# Reshaping a minibinder's interface with VapC45

The target is the VapC45 PIN like domain-containing protein from Actinomycetes.

Target sequence: MYFTDENTLGLGKLMRSLGREDVLYPGHDRLPEVPRGSPDLDWMTVIGERELIVLTRDRRIRSRPAERRAYWQHGIRSVWIGAKQDLGPADQLQLFLRHEKRLKREITKRGPGPWSLSLGPSGVRPLRLPDPE

Starting minibinder: HERAREVERLEEELDRLLEQLLKRIRRLEREVERAIRESGGGPSARDRRRAWDQFFEAVERDARDVRVKMEELAELAQ

Predicted structure:
Amino acid sequence: MYFTDENTLGLGKLMRSLGREDVLYPGHDRLPEVPRGSPDLDWMTVIGERELIVLTRDRRIRSRPAERRAYWQHGIRSVWIGAKQDLGPADQLQLFLRHEKRLKREITKRGPGPWSLSLGPSGVRPLRLPDPE
Amino acid sequence: HERAREVERLEEELDRLLEQLLKRIRRLEREVERAIRESGGGPSARDRRRAWDQFFEAVERDARDVRVKMEELAELAQ
Repeated sequence: MYFTDENTLGLGKLMRSLGREDVLYPGHDRLPEVPRGSPDLDWMTVIGERELIVLTRDRRIRSRPAERRAYWQHGIRSVWIGAKQDLGPADQLQLFLRHEKRLKREITKRGPGPWSLSLGPSGVRPLRLPDPE
Repeated sequence: HERAREVERLEEELDRLLEQLLKRIRRLEREVERAIRESGGGPSARDRRRAWDQFFEAVERDARDVRVKMEELAELAQ
């Protein structure tokens, strides 16, 4: 089960438009505890409790000390979707679909969080998750 | 044999439908961005939300054939 954050909301909605039921996002009717506009620290608690995998195009989630601590505290599992160019929703979707089979294998292999992966044009790669200190 | 060949044909058709859908979505993205830009270069948050809501409604309609083909593949895999 995936979660797309507010900055990646377009991807989540496109995935749902394909008939997928494995994606949630802020404001989704099956995720009432995370309305649109929820602060990052609020949804990280929910995502940890529901054991969702974050799909995000926002690198800054890991750069703030409080967000790093929340990642470690809640065992957050995340996938950064991106390229050097800023991707629109269709390009994000195409990138995700192209590599989803490999992504699922990596998710299963890695098991419980916290961890981060990148999903880019060349595929799925590990991302270093900074220590909470 | 025949079941495996049929799955391959459906998967190839799904790939074509997805490629076509992605092209249509990219066109819709450009149209939304153009409409937002033409509304004065700084529309309200409500106006941007409405434009993107209309975009997703159009995508939902255009994705119907993809959803149908995915259901056909799922049924065949049972």

All structures and binding outcomes here come from computed predictions, not measurements.

## Binder helix 1 beside target A90 and D91

The first candidate carries R26Y, replacing an arginine that forms a salt bridge with target D91 and a hydrogen bond with target Q94. It is predicted to bind about as well as the starting design, which remains the template, the best design so far. The tyrosine packs against target A90, D91 and Q94 and hydrogen-bonds to the latter two, perhaps offsetting the lost salt bridge.

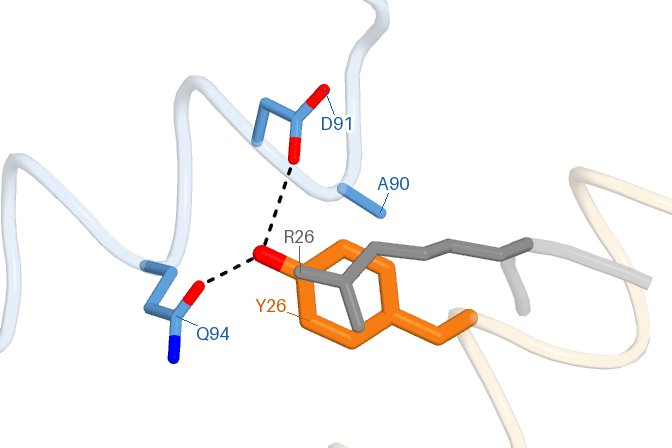
R26Y, with the old side chain gray, the new one orange, and target A90, D91 and Q94 blue. Here and below, any dashes link polar atoms that lie close in one sampled model; a bond that most other predictions lack is treated as absent in the text.

E29Q neutralizes a glutamate that rests on target P89 and hydrogen-bonds to the backbone of target A90. As a result, much predicted affinity is lost. The glutamine only grazes target P89, suggesting that the missing backbone bond is an important anchor.

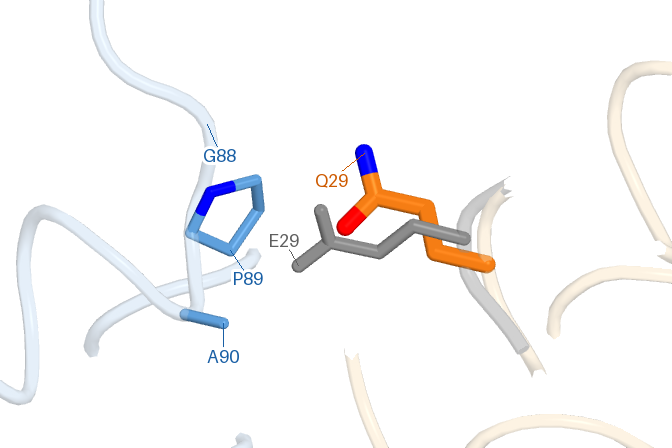
E29Q beside target G88, P89 and A90.

## Around binder position 22

L22M/R49M/V66P alters three binder residues: L22 lies against target A90, L93 and Q94, R49 sits near the like-charged target R36, and V66 brushes target L18. This candidate is a large predicted regression from the template. No reliable pose emerges. Proline may disrupt helix 2, but its effect cannot be separated from the others.

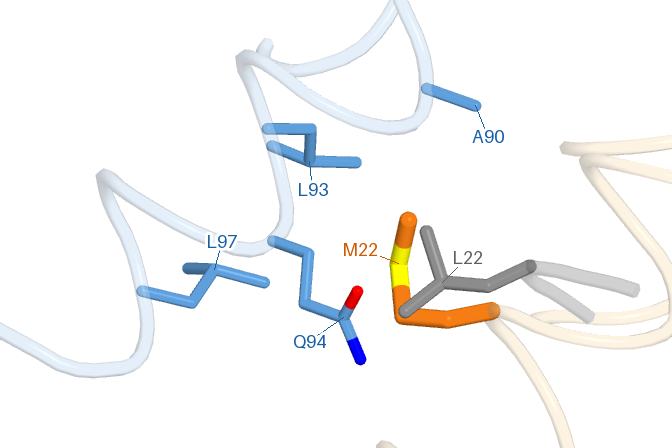
L22M with target A90, L93, Q94 and L97.

L22Q changes only the leucine touching target A90, L93 and Q94. The binder bearing it is expected to stick far worse than the template. It cannot be placed with confidence, possibly because a polar amide suits this largely nonpolar patch poorly.

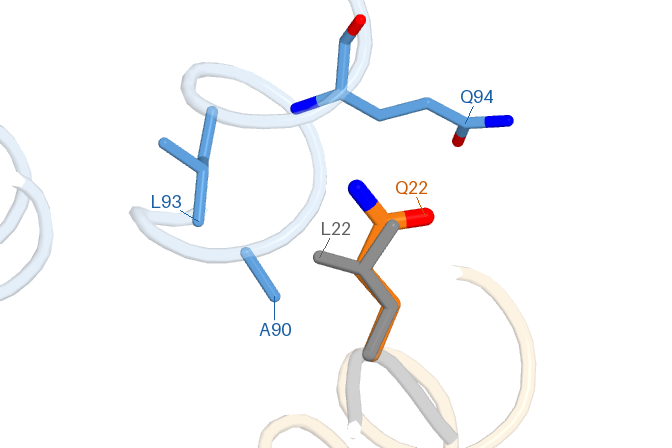
L22Q with target A90, L93 and Q94.

L22R puts a long, positively charged side chain at the same site. Computed affinity falls sharply. The pose is again uncertain, consistent with the cost of burying a polar group where leucine fits.

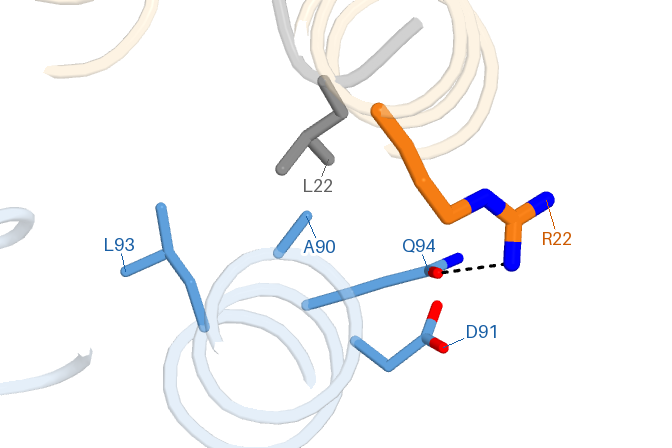
L22R with target A90, D91, L93 and Q94.

L18V/L22I/A63L pairs another substitution at that site with changes to binder L18, which contacts the target's own L18, and binder A63, which skims target S17 and L18. The prediction is a steep step down from the template, with no dependable pose. All three residues remain hydrophobic, so shape probably matters too, though no single substitution can be blamed.

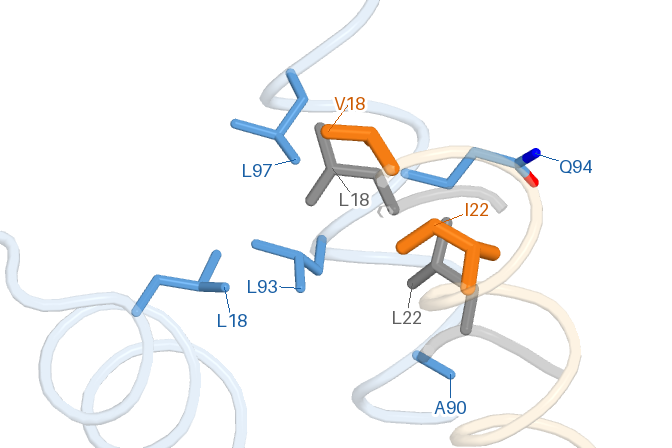
L22I and L18V with target L18, A90, L93, Q94 and L97.

## Contacts across both binder helices

On helix 2, E60L replaces a glutamate that hydrogen-bonds to target S17. The resulting binder is modelled to hold far more weakly than the template. Leucine still touches the serine but cannot hydrogen-bond to it, a likely cause of the drop. Target L18 also trades contact with binder L18 for binder V66.

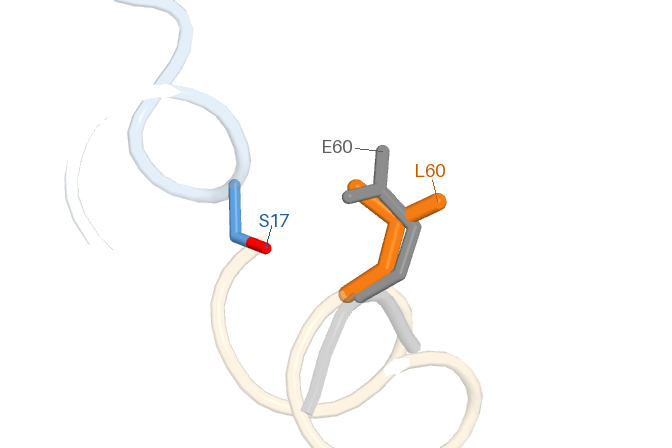
E60L beside target S17.

L22G/E29P/R49V removes the leucine against target A90, L93 and Q94, the glutamate bonded to target A90, and the arginine near target R36. Predicted affinity drops heavily, and no convincing pose is found. Glycine and proline both tend to destabilize helices, so helix 1 may lose its shape along with its contacts.

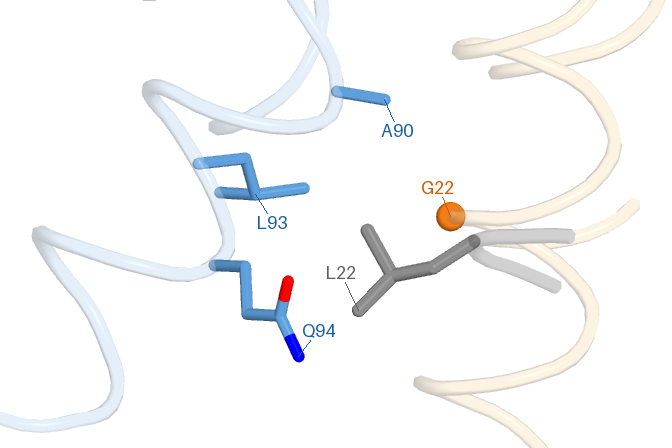
L22G, laid onto the template's pose, with target A90, L93 and Q94.

R26F/D65P/E71T replaces the arginine bonded to target D91 and Q94, plus two helix 2 residues without stable target contacts. This candidate is a predicted improvement and becomes the template.

F26 packs against target A90, D91 and Q94, while P65 and T71 make no lasting contact. Binder E29 now presses on target G88 and A90 but lies near the negative target D91, and binder L22 leaves target A90 and Q94. Aromatic packing may help, yet tyrosine packs similarly without a gain, so the contacts do not establish which substitution is responsible.

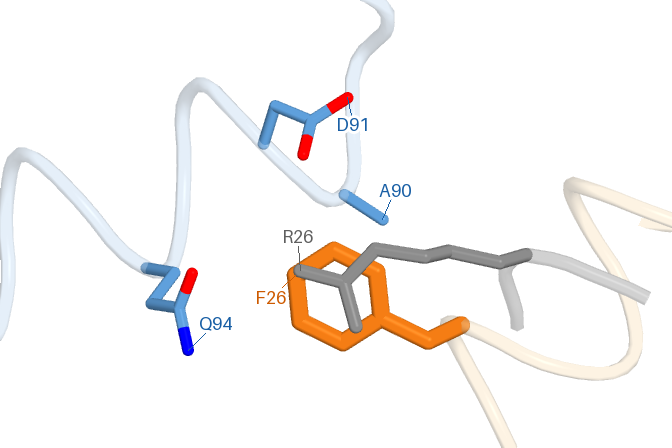
R26F with target A90, D91 and Q94.

## Binder helix 2 and its margins

A74Y enlarges a residue with no persistent target contact. This binder is predicted to stick about as well as the template, which is kept. The tyrosine finds no partner either, probably explaining the tie.

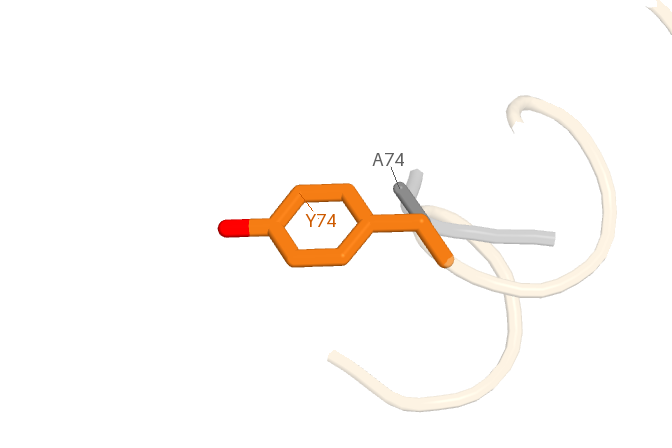
A74Y, with no target residue close enough to draw.

F26I/F56E/E60L removes the ring against target A90, D91 and Q94, a second ring against target G10, K13 and L14, and the hydrogen bond to target S17. Together they cost a great deal of computed affinity and leave the pose unresolved. E60L is already harmful alone in the starting design, and a charge beside target L14 plausibly adds to the damage.

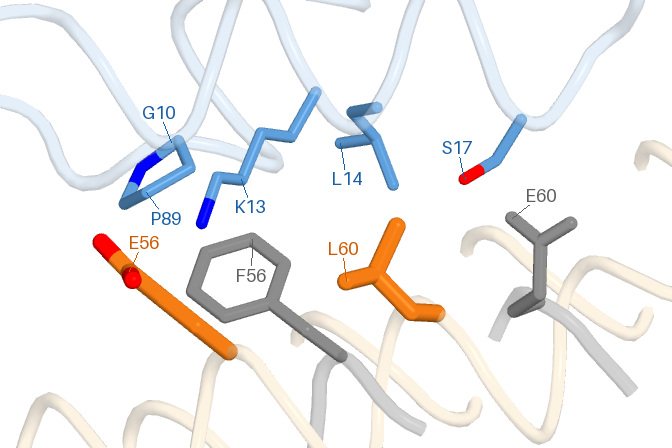
F56E and E60L with target G10, K13, L14, S17 and P89.

R49E reverses the charge of a residue that has no consistent target partner in this template. The prediction is essentially no change, and the template stays. Glutamate also makes no stable contact, suggesting that charge matters little here.

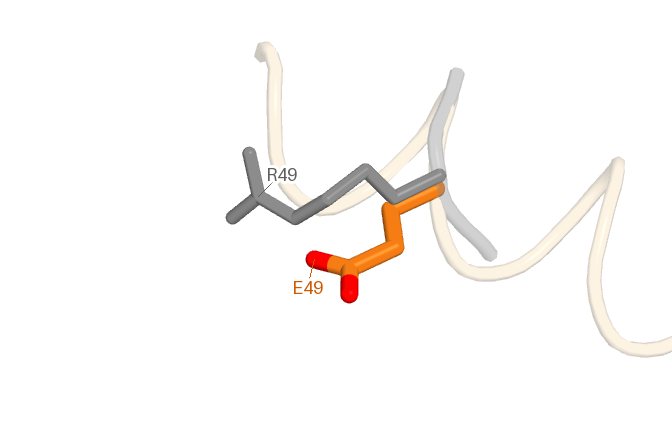
R49E, with no target residue near enough to show.

R67V replaces an arginine that touches target S17 and G19 and hydrogen-bonds to that serine's backbone. The candidate is expected to bind about as well as the template and is not carried forward. Valine meets target L18 and G19, and binder I25 and F56 gain contacts with target L14 and P89, respectively. This nonpolar packing may balance the lost interactions.

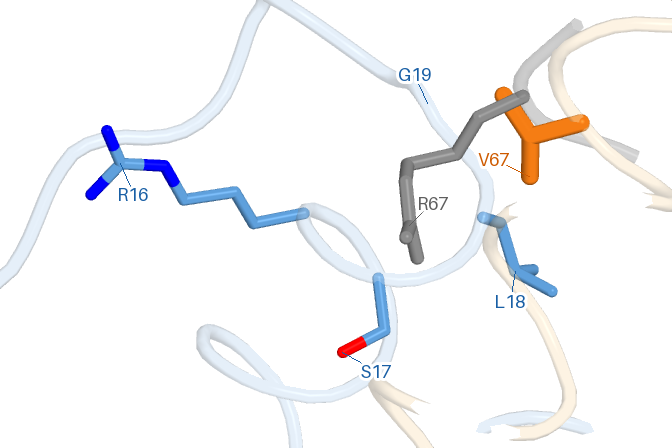
R67V with target R16, S17, L18 and G19.

## Binder position 29 and the surrounding surface

E29Q now enters the template containing F26, where the glutamate packs against target G88 and A90, bonds to that alanine's backbone and sits near target D91. As a result, predicted affinity is gained, and this candidate becomes the template.

Glutamine keeps the packing and backbone bond and adds a hydrogen bond to target D91, although binder E33 now lies near that aspartate. The likely benefit is exchanging repulsion for a hydrogen bond. In the starting design, where the same substitution fares badly, binder R26 pairs with target D91 and E29 shows no such repulsion to relieve.

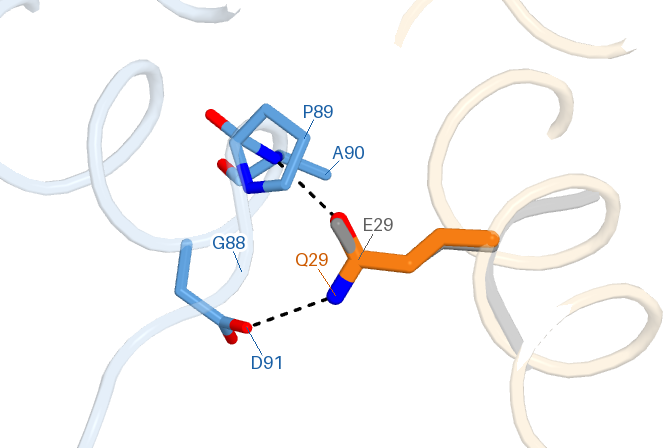
E29Q with target G88, P89, A90 and D91.

R34Q/Q54G/A74Y changes three residues that lack steady contact with the target. Modelled binding is about level with the template, which is retained. The new residues also stay unengaged. Elsewhere, gains such as binder F55 against target P89 may cancel losses such as binder M70 against target L18.

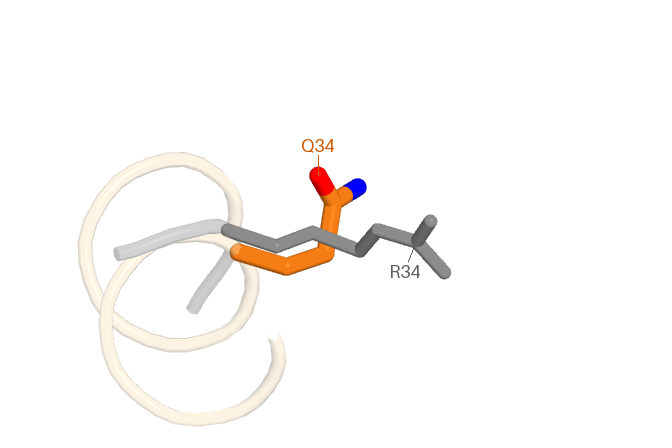
R34Q, with no target residue within drawing range.

L22F/Q29V/F56K replaces the leucine now against target L97, the glutamine bonded to target A90 and D91, and the ring against target G10, K13, L14 and P89. This binder is predicted to stick far worse than the template, and its placement is uncertain. Crowding at position 22, lost hydrogen bonds at 29 and a positive charge near target K13 could each contribute.

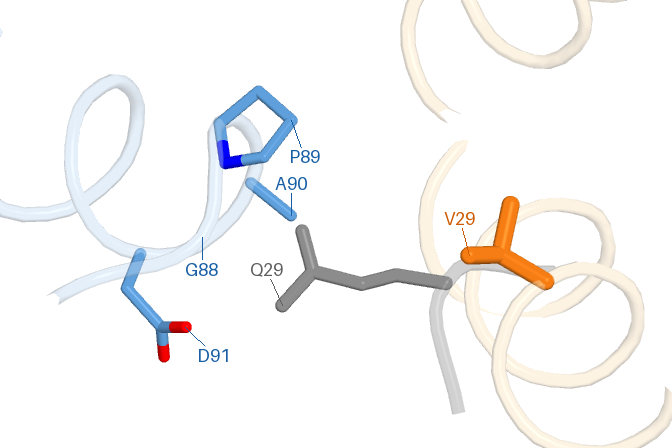
Q29V, laid onto the template's pose, with target G88, P89, A90 and D91.

## The whole interface

The best design carries R26F/E29Q/D65P/E71T. It has a confidently modelled interface and is predicted to bind far better than the starting design.

Final sequence: HERAREVERLEEELDRLLEQLLKRIFRLQREVERAIRESGGGPSARDRRRAWDQFFEAVERDARPVRVKMTELAELAQ

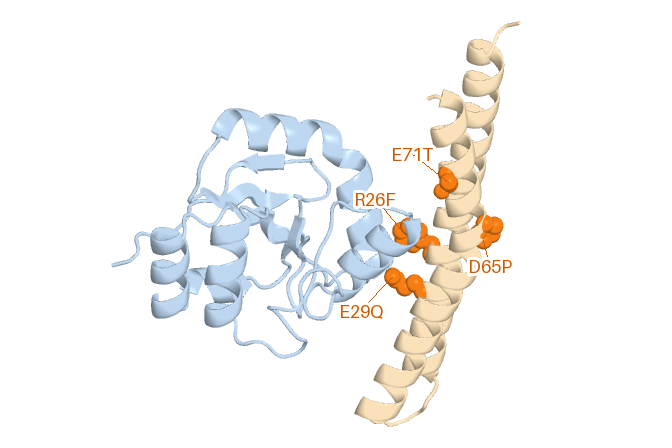
The final complex, with the target pale blue, the binder pale orange and side chains that differ from the start as orange spheres.

On binder helix 1, the predictions favor leucine at 22 and a pairing of F26, against target A90, D91 and Q94, with Q29, hydrogen-bonded to target A90 and D91. The glutamine helps only in the R26F/D65P/E71T background.

On helix 2, they favor a hydrogen-bonding partner for target S17, supplied by E60. Binder I25, F55, F56 and V59 give target L14 a hydrophobic cover that seems worth keeping, although none is tested alone. Binder positions 49, 67 and 74 tolerate the single substitutions tried, without benefit.

The predictions argue against polar or charged residues at 22 and leucine at 60. Less certainly, because the evidence comes from combined substitutions, they also disfavor a charge at 56 and glycine or proline on the contact face of helix 1.